Shaping a minibinder for a Lysobacter PKD domain-containing protein

A loop tryptophan is the most distinctive residue of this site on the target, a PKD domain-containing protein from Lysobacter. A phenylalanine and a second tryptophan share the surface.

Target sequence: MKTSVLSALVLTGALALGHSPNAHAAASADFQGLCAWNAAHTQFSCNFDANRPASNPTRCPGSFVWKYQWDFDDGSTLLTGNPVVSHTFPNAQDRFVSLTAICWSGETATRLRHVCTQFGTLGCLKVNGTWN

The starting design is a helical minibinder of 94 residues: SAEAFRRAVIEALGLTEEEYDRFMAAYEELEDERRESGNQNSEEALEETLEEMVSEGRREEFLRFLEEAKKLENPDDALEALEKLGREVKREEQ

Here is the predicted structure of the unmutated complex.
Amino acid sequence: MKTSVLSALVLTGALALGHSPNAHAAASADFQGLCAWNAAHTQFSCNFDANRPASNPTRCPGSFVWKYQWDFDDGSTLLTGNPVVSHTFPNAQDRFVSLTAICWSGETATRLRHVCTQFGTLGCLKVNGTWN
Amino acid sequence: SAEAFRRAVIEALGLTEEEYDRFMAAYEELEDERRESGNQNSEEALEETLEEMVSEGRREEFLRFLEEAKKLENPDDALEALEKLGREVKREEQ
């Protein structure tokens, strides 16, 4: 074996933390939603953005994002190259929406978020007409 | 794999290993800047990096390829197609 590949694996990243080769950081996924009710408050619609928040965007270190796989928890899914998607939910139920980023490297990362429809719930994606 | 992707891009863009490392570092820096400024154009950093580091003809072919590859149904086919592009580009360079 040419020493370049194995040298990188063995070379220096060894700390007490069970070091891995220093090839790249792991893929990660995150998103925000901009959600709003219809006039009758019977359904809501969201724009979801995988590039939000800017401080922790979906990324594929060492390659590029190939596609985004969305599961909207209402029986529908979407596989798209667009980091922004629009979706209308069929009713007012809370949803557990997931995003899986699929990297050109073959690596994936998944983020699940609770989309909450009741006021006062903490730690969830709210239907309030603002990005969160 | 990240290694297969790296090799395929090197061949498709006609880069050395060192040039690839600089390319990816520049791309990632521009992506971070784009995101911090709130710019929603997710393709901008890649296009800018290619304009600065890769010849026009190679850039156009690579970008066209990426658009077509997004129409494929699974990622293994996309990576295989990229590897094929790299081999074709390398053959044409003698």

All structures and binding effects described here are predicted by computation, and none is measured.

At the start, target Trp104 meets binder Phe5, Phe65, Leu66, Ala69, Ala78 and Leu82. Target Phe64 meets binder Phe5, Phe23, Met24, Tyr27 and Leu46. Target strand residues Trp66 and Lys67 form hydrogen bonds with the binder's backbone. Each trial mutates the reference, meaning the best binder so far, and is compared with it. Only improvements are carried forward.

Trial 1. Does F5R favour binding or disfavour it?

Result: It is predicted to disfavour it strongly. Binder Phe5, in helix 1, lies against target Ser63, Phe64 and Trp104, whereas the arginine variant has no reliable placement. A charged group is probably a poor substitute for a ring among aromatic neighbours.

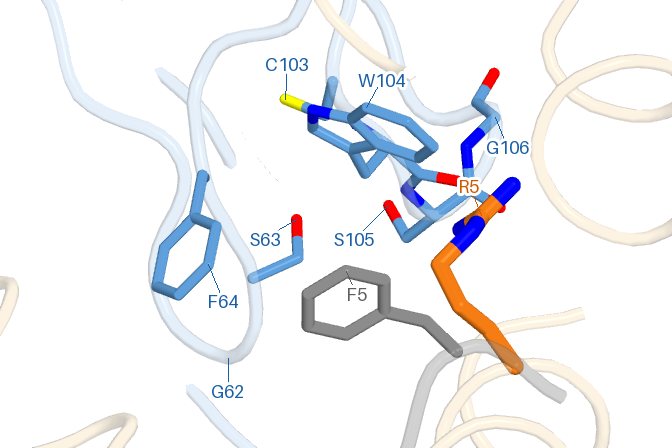
F5R is overlaid on the reference pose, with the old side chain gray, the new one orange and target residues, including Ser63, Phe64 and Trp104, blue. Only one of the repeated predictions is pictured each time, with dashes for its possible hydrogen bonds; some don't hold up in repeat predictions, and the text doesn't count them.

Trial 2. What verdict would you give F5Y with K70G?

Result: Unfavourable; predicted binding falls sharply, and the bound arrangement becomes uncertain. Tyrosine adds a hydroxyl to the ring that meets target Phe64 and Trp104. Glycine may loosen helix 4, where the backbone of binder Lys70 hydrogen-bonds to target Lys67. Either mutation could be responsible.

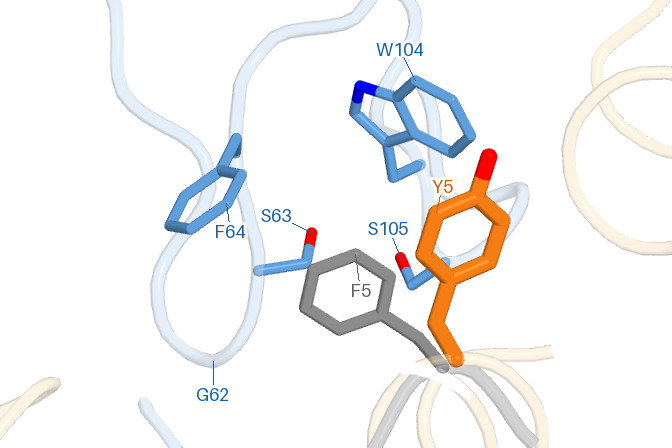
F5Y is overlaid on the reference pose beside target Phe64 and Trp104.

Trial 3. Would E52G be considered an affinity-maturing change?

Result: No, predicted affinity stays about flat, and the reference stands. Neither glutamate nor glycine at this binder loop position keeps a lasting contact with the target, which may explain the indifference.

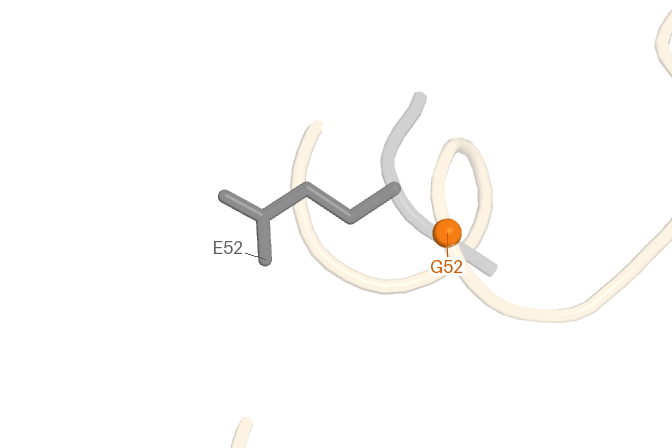
E52G is shown with no target residue near enough to draw.

Trial 4. Do F5L and L79I together favour binding or disfavour it?

Result: They greatly disfavour it in the prediction, leaving no dependable pose. Leucine keeps binder position 5 hydrophobic but lacks the flat ring that meets target Phe64 and Trp104. Binder Leu79, in helix 5, only grazes Trp104, so the lost ring is the likelier cause, though the pair cannot establish that.

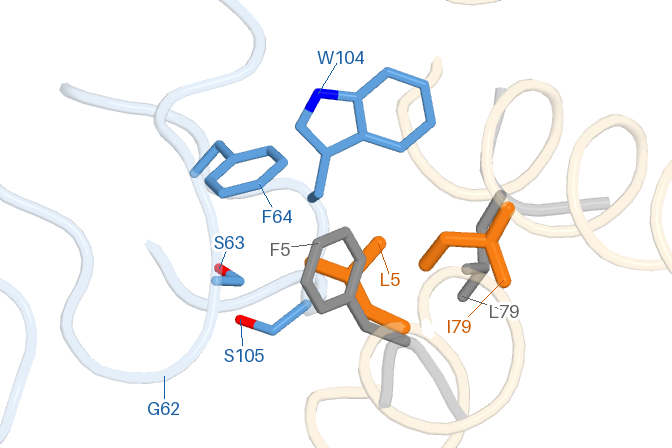
F5L and L79I are overlaid on the reference pose near target Phe64 and Trp104.

Trial 5. What verdict would you give L82E?

Result: Unfavourable; computed binding drops steeply. Binder Leu82, in helix 5, rests on target Trp104, and the glutamate variant finds no convincing fit. Burying a carboxylate against the indole ring probably costs too much in lost hydration.

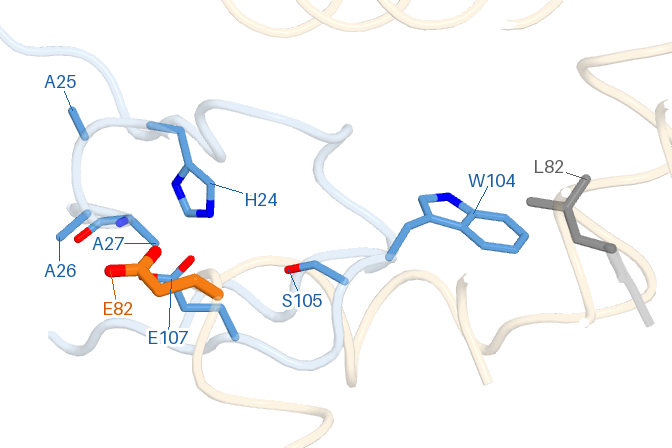
L82E is overlaid on the reference pose near target His24, Trp104 and Glu107.

Trial 6. Would A78F count as affinity-maturing?

Result: No, it erodes predicted affinity. Binder Ala78, in helix 5, tucks its methyl group against target Trp66 and Trp104. With phenylalanine the placement becomes doubtful, suggesting that the two tryptophans leave too little room for another ring.

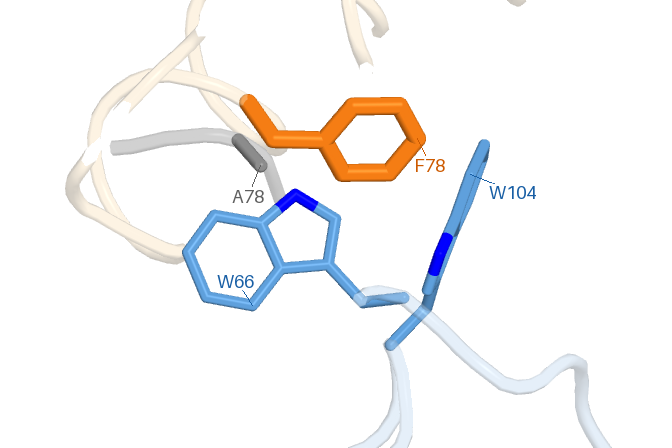
A78F is shown with target Trp66 and Trp104.

Trial 7. Do F62V and E73V favour binding or disfavour it?

Result: They are expected to disfavour it heavily, and no clear complex emerges. Binder Phe62, in helix 4, only brushes target Phe64, as binder loop residue Glu73 does target Trp66 and Leu79. Such faint contacts do not explain the loss; the binder's own fold may suffer.

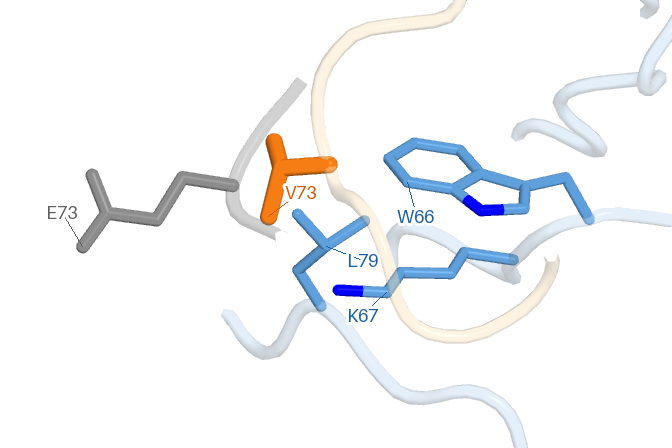
E73V is overlaid on the reference pose near target Trp66, Lys67 and Leu79.

Trial 8. What is your verdict on Y27L with E36T?

Result: Unfavourable; modelled binding is far weaker, with no trustworthy pose. In helix 2, binder Tyr27 leans on target Phe64, while Glu36 scarcely reaches target Ala54. Losing the aromatic contact could matter, as could introducing threonine, whose branching suits helices poorly.

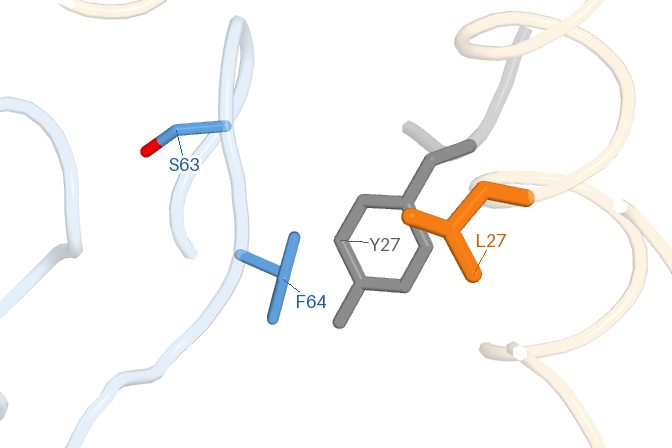
Y27L is shown with target Ser63 and Phe64.

Trial 9. Would N74I mature affinity?

Result: No, it severely erodes predicted affinity. Binder Asn74 has only marginal contact with target Trp66, which does not explain why the isoleucine variant cannot be placed reliably. Asparagine may help shape the loop leading into helix 5.

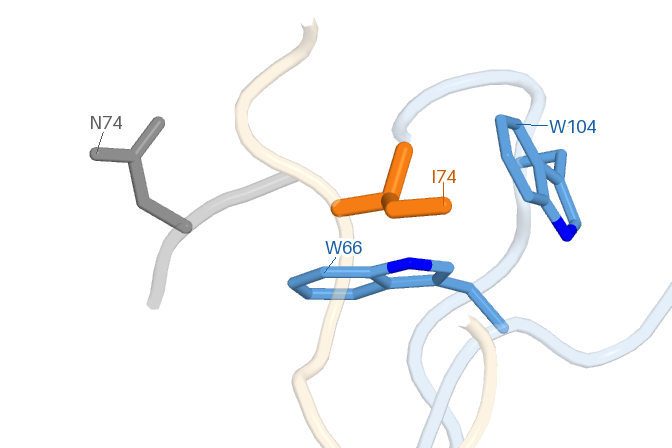
N74I is overlaid on the reference pose beside target Trp66 and Trp104.

Trial 10. Do Q40N and E73D favour binding or disfavour it?

Result: They are predicted to favour it, and both enter the reference. Each shortens a binder loop side chain by one carbon while preserving its chemistry. Gln40 skims target Asp49, whereas Asn40 settles against target Val84. Asp73 still grazes target Trp66 but no longer target Leu79. The new packing may help, although neither mutation is tested alone.

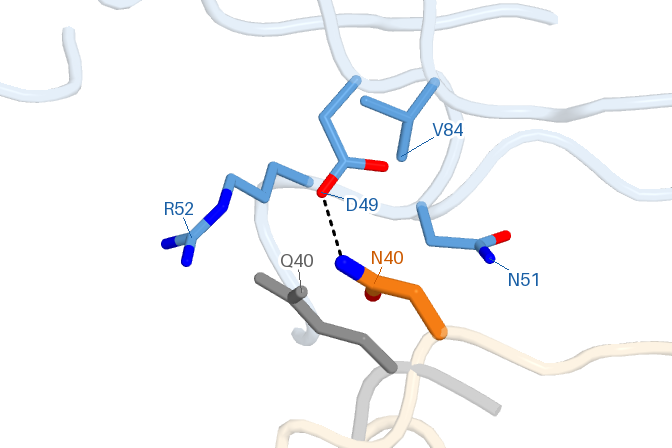
Q40N is shown with target Asp49, Asn51 and Val84.

Trial 11. What verdict would you give F62D with A78E?

Result: Unfavourable; expected binding plunges, and the pose is unresolved. In this reference, binder Phe62 sits against target Phe64, and binder Ala78 against target Trp66 and Trp104. Both mutations bring negative charge to aromatic surfaces, so either could do the damage.

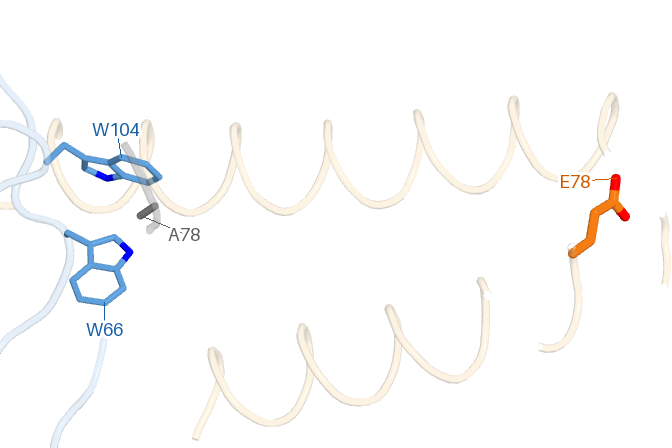
A78E is overlaid on the reference pose with target Trp66 and Trp104.

Trial 12. Would L72S be considered affinity-maturing?

Result: No, computed affinity is much lower. Binder Leu72 lightly touches target Trp66 and Lys67 in this reference, and the serine variant lacks a credible pose. Those contacts explain little, but a hydrophobic side chain may steady this loop beside the target strand.

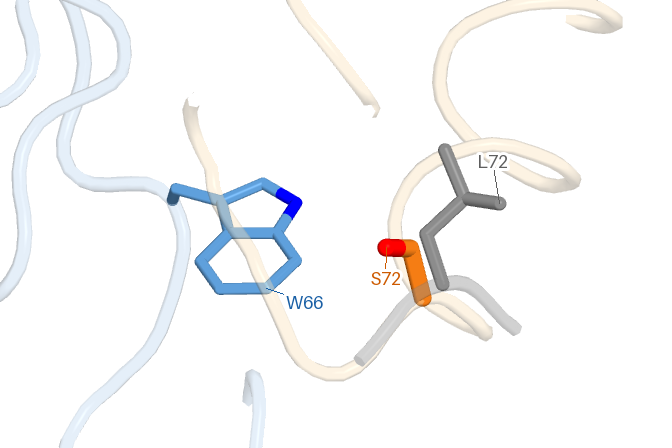
L72S is overlaid on the reference pose beside target Trp66.

Trial 13. Does S42Q favour binding or disfavour it?

Result: It favours predicted binding and joins the reference. Binder Ser42, in helix 3, hardly reaches target Pro83, while Gln42 hydrogen-bonds to the backbone of target Val65. Glutamine's extra length probably brings that partner within range. Elsewhere, binder Ala69 gains a backbone hydrogen bond to target Trp66, and binder Asn40 leaves target Val84.

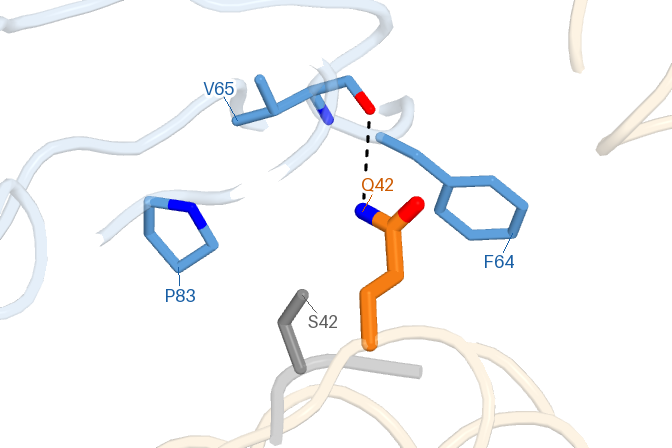
S42Q is shown with target Phe64, Val65 and Pro83.

Trial 14. What verdict would you give P75L?

Result: Favourable; modelled binding goes up, and the mutation is kept. In helix 5, binder Pro75 contacts target Trp66 and Ile102, whereas Leu75 contacts Trp66 and Trp104. A longer, more flexible hydrophobic side chain seems better able to span the two tryptophans.

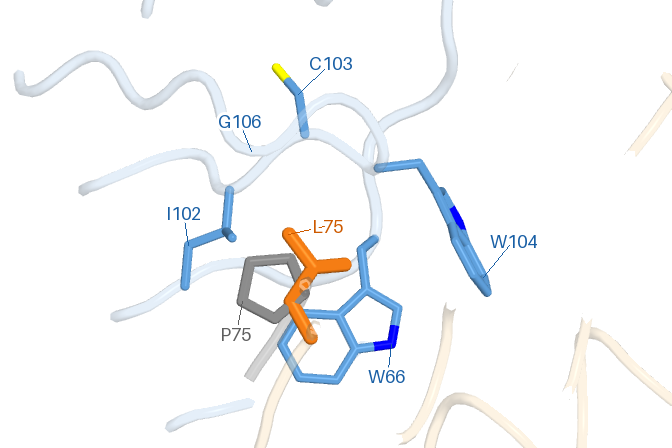
P75L is shown with target Trp66, Ile102 and Trp104.

Trial 15. Would R35M with F65W mature affinity?

Result: No, the pair greatly erodes predicted affinity. Binder Arg35, in helix 2, hydrogen-bonds to target Asn51 and the Thr58 backbone while lying along Asn51, Ala54 and Pro57. Met35 rests on target Pro57 and Arg59 but makes neither bond. In helix 4, binder Phe65 meets target Trp104, while the bulkier Trp65 holds no stable contact.

Binder Asn40 also trades its hydrogen bond to target Asn51 for packing on Pro57, and binder Leu79 gains contact with target Trp104. These additions apparently cannot offset the losses, and the blame cannot be divided between the mutations.

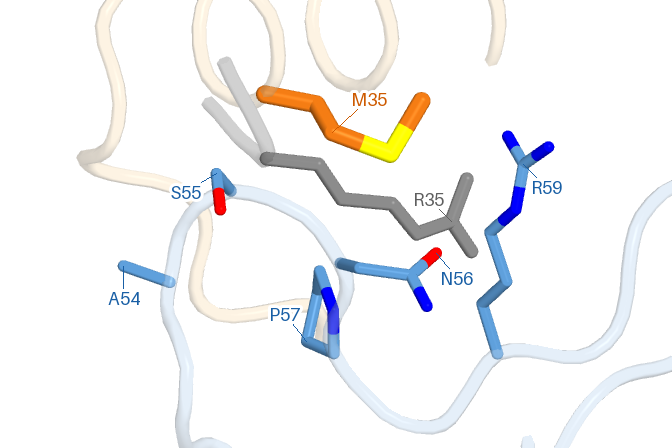
R35M is shown near target Ala54, Pro57 and Arg59, with the old binder laid onto the new pose.

Trial 16. Do Y27F and L46I favour binding or disfavour it?

Result: They are computed to favour it, and both are carried forward. Binder positions 27 and 46, in helices 2 and 3, press on target Phe64 before and after. Removing a hydroxyl or moving a methyl branch may refine the fit around that ring. Binder Gln42 gains packing on target Val65, while binder Arg35 loses its contacts with target Asn51.

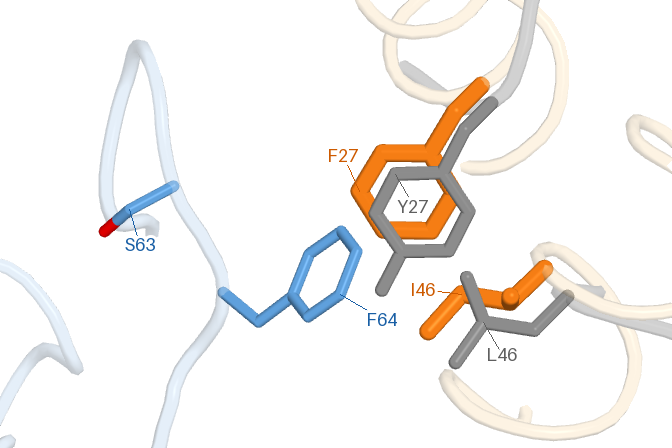
Y27F and L46I are shown with target Ser63 and Phe64.

Trial 17. What is your verdict on D32E with L72V?

Result: Unfavourable; predicted binding goes down. Binder Asp32, in helix 2, forms a salt bridge with target Arg59 that the longer Glu32 does not maintain. Binder Val72 keeps the backbone hydrogen bond that Leu72 makes to target Lys67 in this reference, and binder Asp73 gains a salt bridge to that lysine. However, binder Arg35 loses target Ala54 and Thr58, and binder Leu82 loses target Trp104. Side-chain length at position 32 may matter, but valine could also contribute.

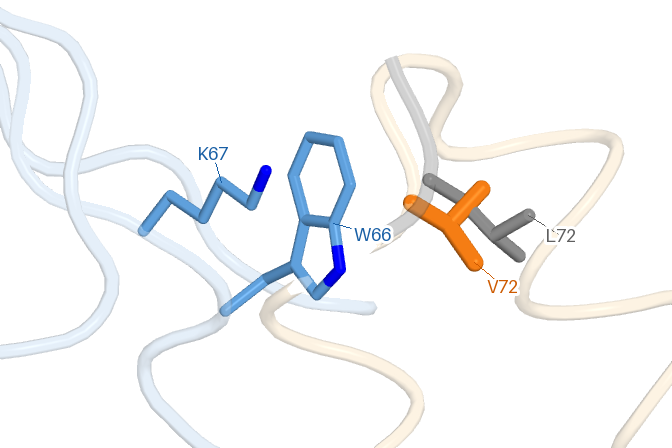
L72V is shown with target Trp66 and Lys67.

The best design is the reference from trial 16, carrying Y27F, Q40N, S42Q, L46I, E73D and P75L. It is predicted to bind far better than the start, with a confidently modelled interface.

Final sequence: SAEAFRRAVIEALGLTEEEYDRFMAAFEELEDERRESGNNNQEEAIEETLEEMVSEGRREEFLRFLEEAKKLDNLDDALEALEKLGREVKREEQ

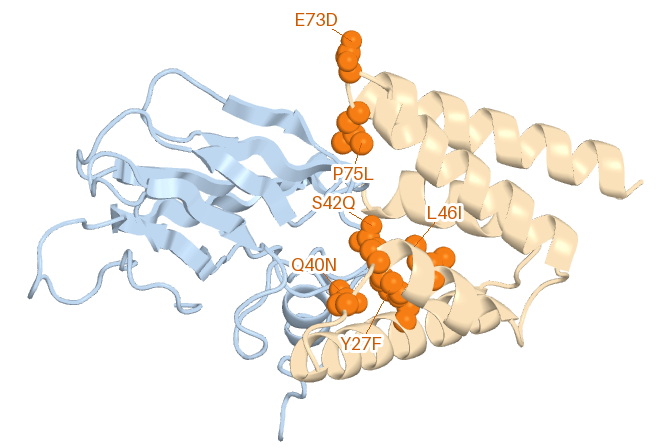
The final complex shows the target in pale blue and the binder in pale orange, with side chains that differ from the start as orange spheres.

The predictions favour a binder that covers target Phe64, Trp66 and Trp104 with well-fitted nonpolar side chains. Binder Phe5 spans Phe64 and Trp104. Binder Phe23, Met24, Phe27, Ile46 and Phe62 surround the former, while Phe65, Leu66, Ala69 and Leu82 cover the latter. Against both tryptophans, the preference is for leucine at binder position 75 and a small alanine at 78.

Around this patch, the predictions favour polar groups of suitable reach: binder Gln42 for the target Val65 backbone and, less directly tested, binder Asp32, Arg35 and Asn40 for target Arg59, Thr58 and Asn51, respectively. The binder backbone at positions 69, 70 and 72 holds the target strand, and Leu72 and Asn74 appear worth preserving. The predictions argue against charge at positions 5 and 82, bulk at 78, and, on the evidence of paired mutations, giving up the rings at 27 and 62.